The target was a hydrophobin from Puccinia striiformis.

Target sequence: MASIKIFSLFVAIALQGQAVLGQSCASKDFSQSVCGLVTFEGSKPVKFEVQLAEVDSSGQFSCDQQLTKMCCATDFKLGQTAKTQLVSVDLANFGTTCSTTTLKT

Starting minibinder sequence: SMVERRVIELLESLIRMLEEKFPDDPKARRAIIILKDFKEKVKNGEATKQDIANTIILVAFIEQTAEAIGGDNGELIETAKELLDALYRLLAMQ

Modelled complex:
């Protein structure tokens, strides 16, 4: 119980620090801007949800405090529902499809 | 640091095994891009807590996928497990 609460808070703090820098999905291979949420049981990811982000004229975007800025693969198909709400994504696709390391500043 | 050097060494091993075993797999190609970008951030002292957390998610996925496939992937699985341990240590240092 305490370890799970500490881990969740730690991840949230780290992600808020990134929001200050102004980030975009400028990579041609990872060009879809999304806000993601990963649920863990211990160290294992067990659920992945994404919502398409609104991108400004400079290519930058923001996410709600609980969500993670990510860039998803250009050919990753998200339906229209993802424009207005978090949608579940098969965990098998998440690990190789979306990332934070491809965000550009 | 000693932990950063170990992370880099394990990343290089994991990337090489992915390139050798899955040269035409689109998911492996994307994983390699993410891992290479992360490796460069670690080498330059630029890896954030967010980058480390994202890499943990990817490497855990690689480990779990390799176990599900089975077969001749024991070295890949072992390397992924060692890398996860090193990444958690790196995260704790931040």
């Amino acid at each position: 119980m305490a370890s799970i609460k500490i881990f969740s808070l730690f991840v949230a703090i780290a992600l808020q620090g990134q929001a200050v820098l102004g980030q975009s999905c400028a990579s041609k291979d990872f060009s879809q801007s999304v806000c993601g949420l990963v649920t863990f049981e211990g160290s294992k990811p067990v659920k992945f949800e994404v919502q398409l982000a609104e991108v400004d004229s400079s290519g930058q975007f923001s996410c709600d405090q609980q969500l993670t800025k990510m860039c998803c693969a250009t050919d990753f198909k998200l339906g229209q529902t993802a424009k207005t709400q978090l949608v579940s994504v098969d965990l098998a696709n998440f690990g190789t499809t979306c990332s934070t390391t491809t965000l550009k500043t | 640091s000693m932990v950063e050097r170990r992370v880099i060494e394990l990343l290089e091993s994991l990337i090489r095994m992915l390139e050798e075993k899955f040269p035409d797999d689109p998911k492996a190609r994307r994983a390699i891009i993410i891992l290479k970008d992360f490796k460069e951030k670690v080498k330059n002292g630029e890896a954030t807590k967010q980058d480390i957390a994202n890499t943990i998610i990817l490497v855990a996925f690689i480990e779990q996928t390799a176990e599900a496939i089975g077969g001749d992937n024991g070295e890949l699985i072992e390397t992924a497990k060692e890398l996860l341990d090193a990444l958690y240590r790196l995260l704790a240092m931040q």

All structures and binding effects here were computed, and would need experiments to confirm them.

## Trial 1: Positions 37 and 57

With glycine in place of Asp37 and valine in place of Ile57, the binder was predicted to hold the target more tightly. Position 37, on helix 2, only grazed the target before and after. On helix 3, the smaller valine kept the target's Phe94 but traded Val38 and Phe40 for Pro45 and Phe48. Binder Asn54 also gained a hydrogen bond to the backbone of target Cys98, perhaps reflecting a closer fit. Neither swap could be credited alone, and the pair became the current lead.

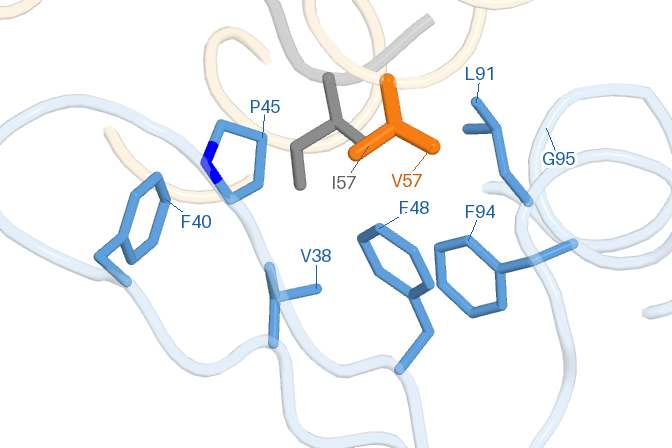
Valine (new, orange) in place of Ile57 (old, gray), with target residues in blue, including Phe40, Pro45 and Phe94. Dashes in these pictures mark polar contacts in a single prediction; the discussion ignores those that don't recur across predictions.

## Trial 2: Positions 53 and 61

In silico, methionine in place of Ala53 and tryptophan in place of Phe61 left affinity about level with the current lead. Methionine met target Phe40, just as alanine had. Tryptophan added a hydrogen bond to the target's Ala92 backbone but lost its Leu91, while binder Val57 left target Phe48. Gains and losses may have cancelled, and neither swap was kept.

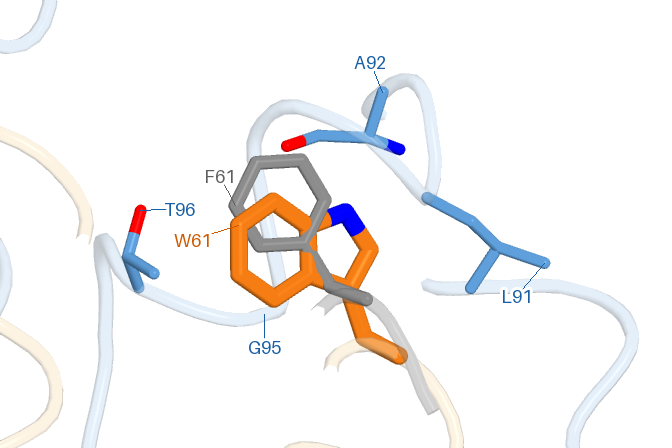
Tryptophan in place of Phe61, near target Leu91, Ala92 and Thr96.

## Trial 3: Position 50

With methionine in place of Gln50, predicted affinity held roughly steady. This helix 3 position still rested against target Thr68 and now reached Val38 too, but binder Tyr88 lost its hydrogen bond to the backbone of target Ser43. The exchange seemed about even, and glutamine stayed.

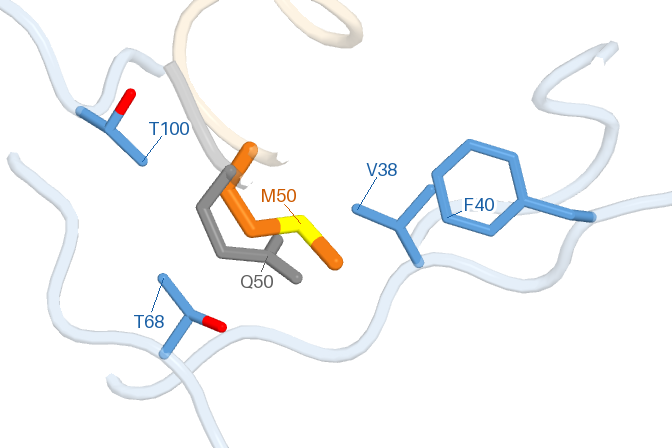
Methionine in place of Gln50, near target Val38 and Thr68.

## Trial 4: Position 51

Given glutamine in place of Asp51, the binder was expected to hold the target far more weakly. The aspartate, on helix 3, had hydrogen-bonded to target Thr100 and leaned on Thr101. The variant could not be placed reliably on the target, suggesting that a longer, neutral side chain was a poor substitute for the short carboxylate. Asp51 remained.

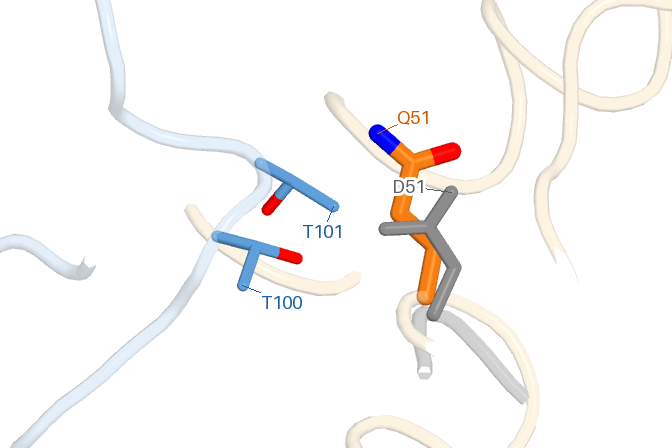
Glutamine in place of Asp51, beside target Thr100 and Thr101.

## Trial 5: Positions 30 and 34

For the variant with asparagine in place of Arg30 and methionine in place of Ile34, computed affinity declined. Both original helix 2 residues had touched target Phe30, and the arginine had formed a salt bridge with target Asp75. Short, neutral asparagine could not supply that charge, a plausible cost, although the variant's binding geometry was uncertain and methionine may have contributed. Both swaps were dropped.

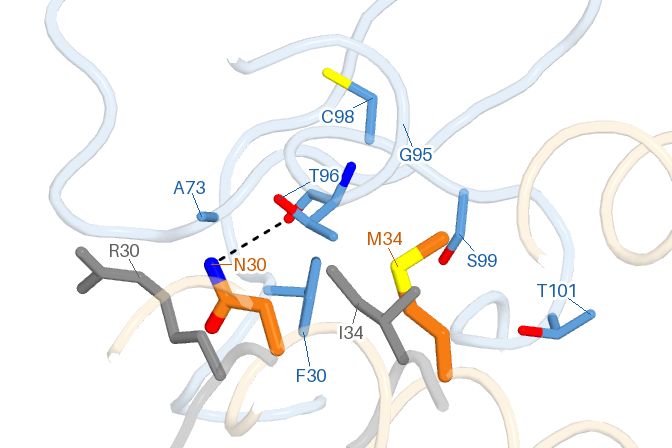
Asparagine in place of Arg30 and methionine in place of Ile34, near target Phe30, Thr96 and Ser99.

## Trial 6: Positions 51, 53, 54 and 57

As a result of glutamate in place of Asp51, asparagine in place of Ala53, glycine in place of Asn54 and isoleucine in place of Val57, predicted affinity fell sharply. No trustworthy complex emerged. Asn54 had hydrogen-bonded to the target backbone at Cys98 and Thr100, whereas glycine offered no side chain and could have loosened the helix. Lengthening Asp51 was another suspect, and the current lead stood.

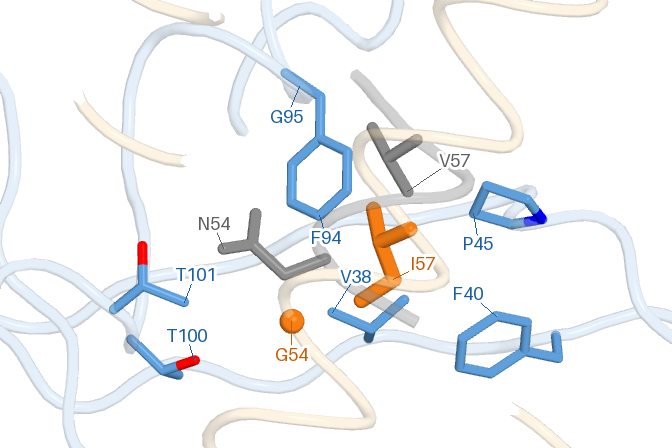
Glycine in place of Asn54 and isoleucine in place of Val57, near target Phe40, Phe94 and Thr100.

## Trial 7: Positions 51 and 64

With threonine in place of Asp51 and valine in place of Gln64, the modelled grip on the target was far weaker. Gln64 had only brushed target Leu91, so removing the aspartate that bonded to target Thr100 seemed the likelier cause. The variant gave no dependable structure to check this against, and it was set aside.

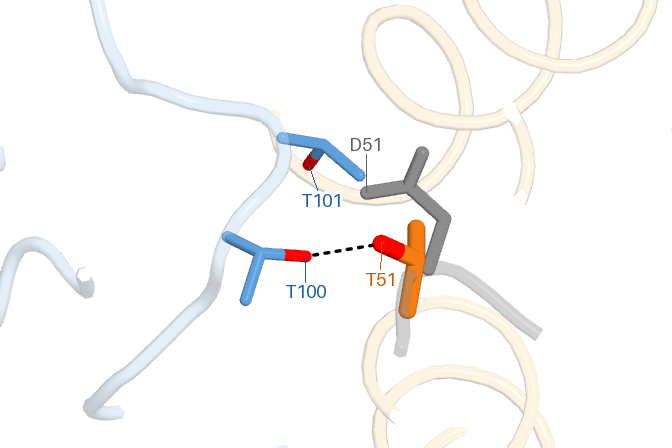
Threonine in place of Asp51, beside target Thr100 and Thr101.

## Trial 8: Position 34

In silico, alanine in place of Ile34 improved affinity greatly over the current lead. Alanine gave up the target's Thr96 and Ser99 but kept Phe30 and a backbone hydrogen bond to Thr101. Binder Arg30 gained target Asp29 and Ala73, and binder Ala53 gained target Phe94, although binder Val57 and Phe61 shed some contacts. The bulky isoleucine may have kept helix 2 from settling, and alanine also suits helices well. The swap was carried forward.

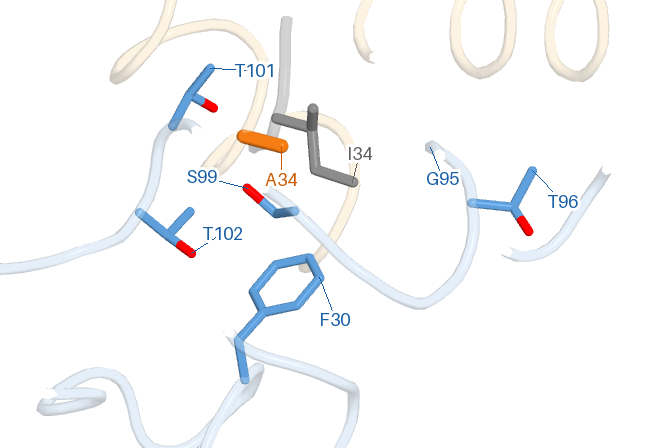
Alanine in place of Ile34, near target Phe30, Thr96, Ser99 and Thr101.

## Trial 9: Positions 34, 50, 54 and 57

With isoleucine in place of Ala34, tyrosine in place of Gln50, glycine in place of Asn54 and isoleucine in place of Val57, computed affinity dropped steeply. Binder Arg30 lost its newly gained contacts, tyrosine lacked glutamine's hydrogen bond to target Thr68, and glycine forfeited those to the target's Cys98 and Thr100. Restoring bulk at position 34 probably compounded these polar losses. Nothing was kept.

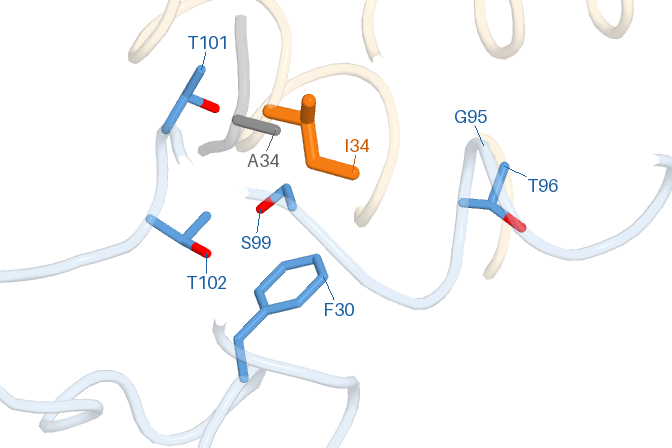
Isoleucine in place of Ala34, near target Phe30, Thr96 and Ser99.

## Trial 10: Position 33

Given tryptophan in place of Ile33, the binder was predicted to hold the target much more loosely. Isoleucine had nestled against the target's Asp29 and Phe30, but tryptophan lay against Ser27 instead, and binder Ala34 lost target Phe30 as well. The large ring apparently fitted this spot poorly, despite a new hydrogen bond from binder Lys41 to the backbone of target Thr100. Ile33 stayed.

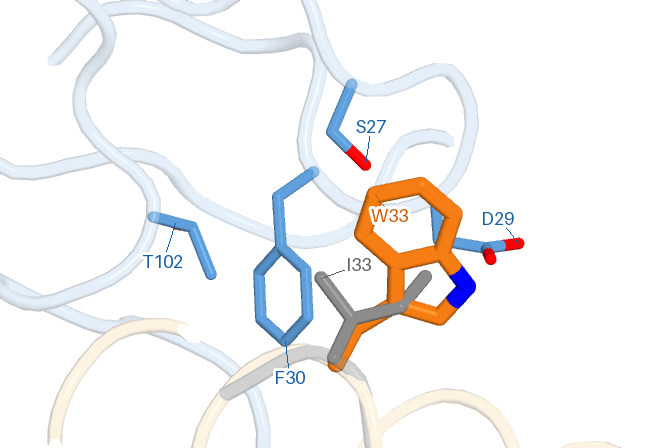
Tryptophan in place of Ile33, near target Ser27, Asp29 and Phe30.

## Trial 11: Positions 30, 34, 50 and 51

The variant with valine in place of both Arg30 and Ala34, isoleucine in place of Gln50 and serine in place of Asp51 fell far below the current lead in modelled affinity. The swaps removed the side chains that had salt-bridged to target Asp75 and hydrogen-bonded to target Thr68 and Thr100. With no reliable placement and several changes at once, blame could not be divided, and all were discarded.

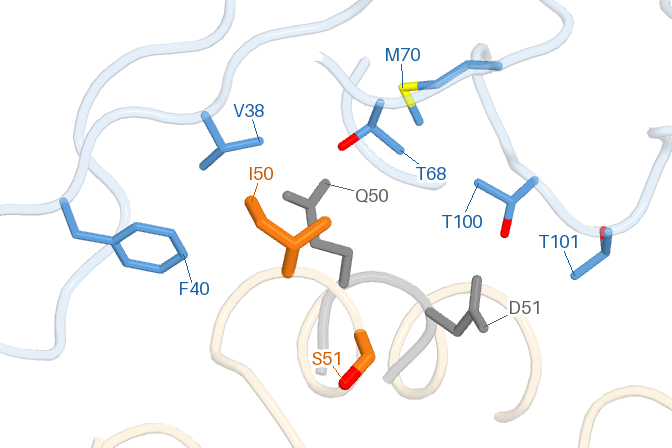
Isoleucine in place of Gln50 and serine in place of Asp51, near target Thr68, Thr100 and Thr101.

## Trial 12: Position 54

As a result of isoleucine in place of Asn54, predicted affinity decreased greatly. Isoleucine found hydrophobic partners in the target's Phe48 and Met70, but could not hydrogen-bond to the backbone of Cys98 and Thr100. Binder Ala53 and Val57 also came away from target Phe94. Extra nonpolar contact seemed unable to replace a well-placed amide, so Asn54 was retained.

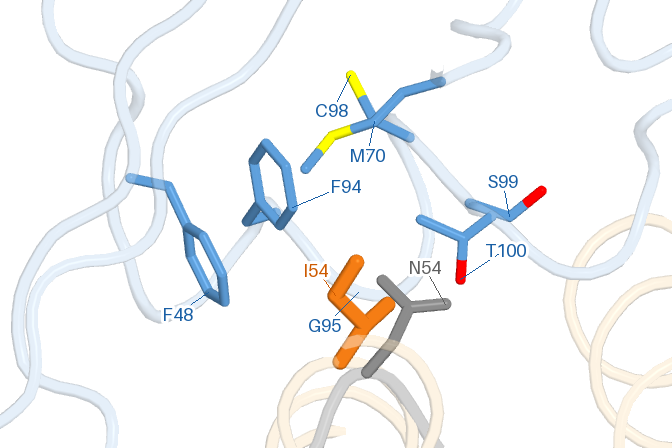
Isoleucine in place of Asn54, near target Phe48, Met70, Cys98 and Thr100.

## Trial 13: Position 33

With proline in place of Ile33, the target was expected to be held far more weakly. Proline merely skimmed the target's Asp29 and Thr102, and both it and binder Ala34 were out of touch with target Phe30. Proline can distort a helix, but the loss of Phe30, also seen with tryptophan, suggested a shared cause. The swap was rejected.

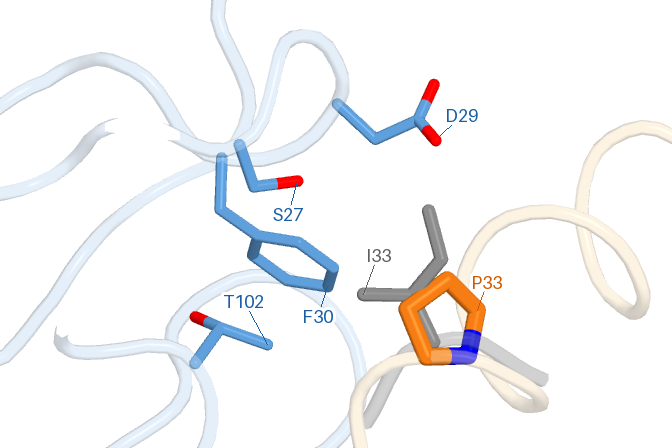
Proline in place of Ile33, near target Asp29, Phe30 and Thr102.

## Trial 14: Positions 8, 50, 53 and 92

In silico, the binder with valine in place of Ile8, methionine in place of Gln50, asparagine in place of Ala53 and leucine in place of Ala92 improved in affinity. Methionine traded target Thr68 for the hydrophobic Val38, Phe40 and Phe94, a natural match for its flexible, nonpolar chain. Asparagine kept alanine's contacts with target Phe40 and Phe94, while binder positions 8 and 92 made no lasting contact. Methionine alone had been neutral in an earlier background, so it could not simply take the credit. All four swaps entered the current lead.

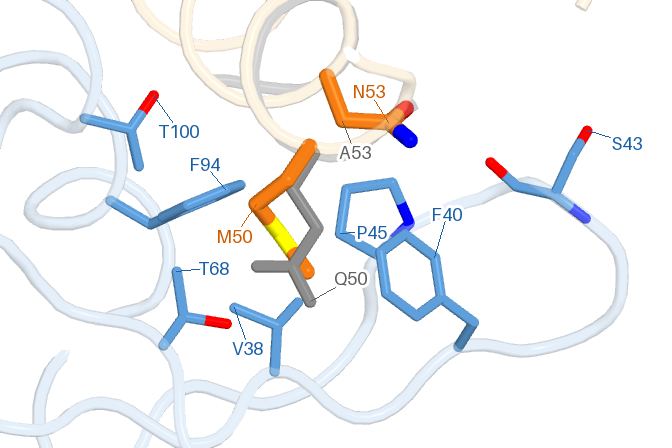
Methionine in place of Gln50 and asparagine in place of Ala53, near target Val38, Phe40 and Phe94.

## Trial 15: Position 29

With lysine in place of Arg29, computed affinity held about level. Lysine lost arginine's close packing against target Asp29 but preserved the salt bridge, suggesting that positive charge mattered more than shape at this helix 2 position. The current lead kept arginine.

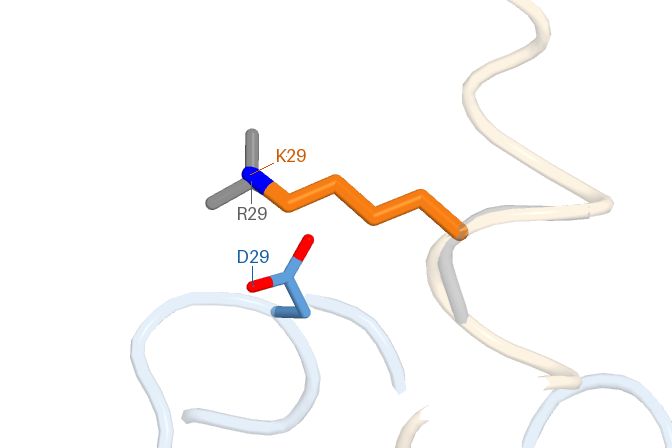
Lysine in place of Arg29, beside target Asp29.

## Trial 16: Positions 37, 54, 57 and 91

Given glutamine in place of Gly37, tyrosine in place of Asn54, histidine in place of Val57 and threonine in place of Leu91, the binder was predicted to grip far more weakly. Tyrosine and histidine hydrogen-bonded to the target backbone at Gly95 and Phe94, respectively, but the bonds to Cys98 and Thr100 disappeared. So did binder Arg30's salt bridge with target Asp75. The larger side chains may have shifted the whole interface, and none of the swaps was adopted.

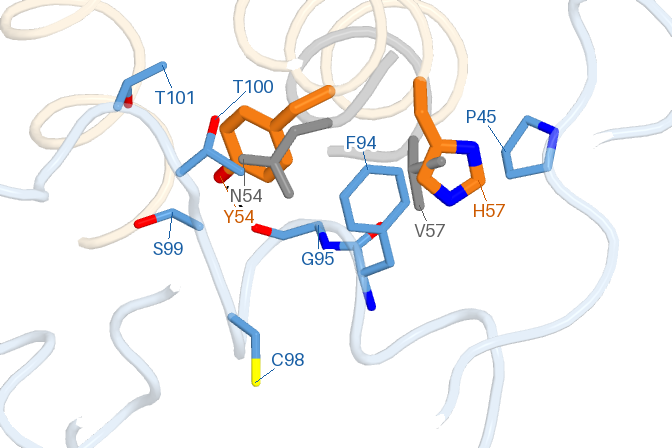
Tyrosine in place of Asn54 and histidine in place of Val57, near target Phe94, Gly95, Cys98 and Thr100.

## Trial 17: Positions 29, 30, 33 and 57

For the variant with glutamate in place of Arg29, tyrosine in place of Arg30, asparagine in place of Ile33 and isoleucine in place of Val57, modelled affinity declined sharply. Its position on the target was unresolved. The likely costs were losing the positive partners of target Asp29 and Asp75, adding a repelling charge, and setting a polar side chain beside target Phe30. The current lead was unchanged.

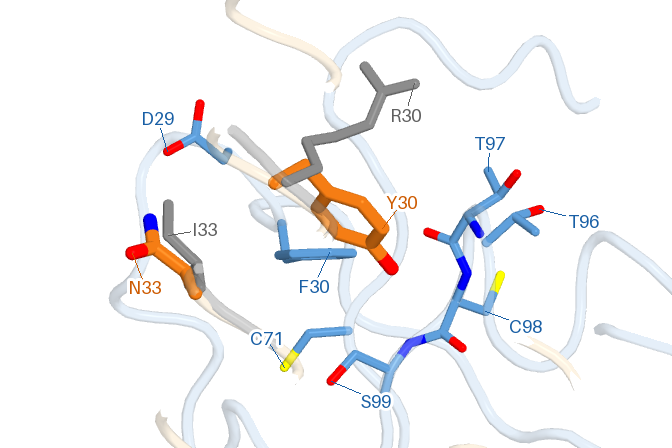
Tyrosine in place of Arg30 and asparagine in place of Ile33, overlaid on the earlier design's pose near target Asp29 and Phe30.

## What the predictions favored

The best design came from trial 14, with a confidently modelled interface and far better predicted binding than the start. It carried Val8, Ala34, Gly37, Met50, Asn53, Val57 and Leu92.

Final sequence: SMVERRVVELLESLIRMLEEKFPDDPKARRAIIALKGFKEKVKNGEATKMDINNTIVLVAFIEQTAEAIGGDNGELIETAKELLDALYRLLLMQ

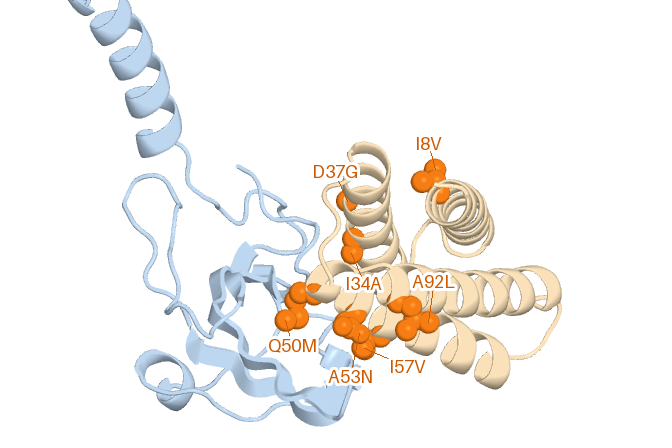
The final complex, with the target pale blue, the binder pale orange and side chains that differ from the start as orange spheres.

On binder helix 2, the predictions favored arginine or lysine at position 29 and arginine at 30, facing the target's Asp29 and Asp75. Against target Phe30, they preferred a medium aliphatic isoleucine at 33 and a small alanine at 34, the clearest single gain.

On helix 3, they favored short polar side chains, Asp51 and Asn54, hydrogen-bonding to the target's stretch from Cys98 to Thr100. Around these, binder Met50, Asn53 and Val57 covered the target's hydrophobic Val38, Phe40 and Phe94, though each arrived alongside other swaps.

The predictions argued against tryptophan or proline at 33, isoleucine's bulk at 34, replacing Asp51 or Asn54, and combinations that removed Arg30. Added contacts tended not to pay when they came at the expense of those polar anchors.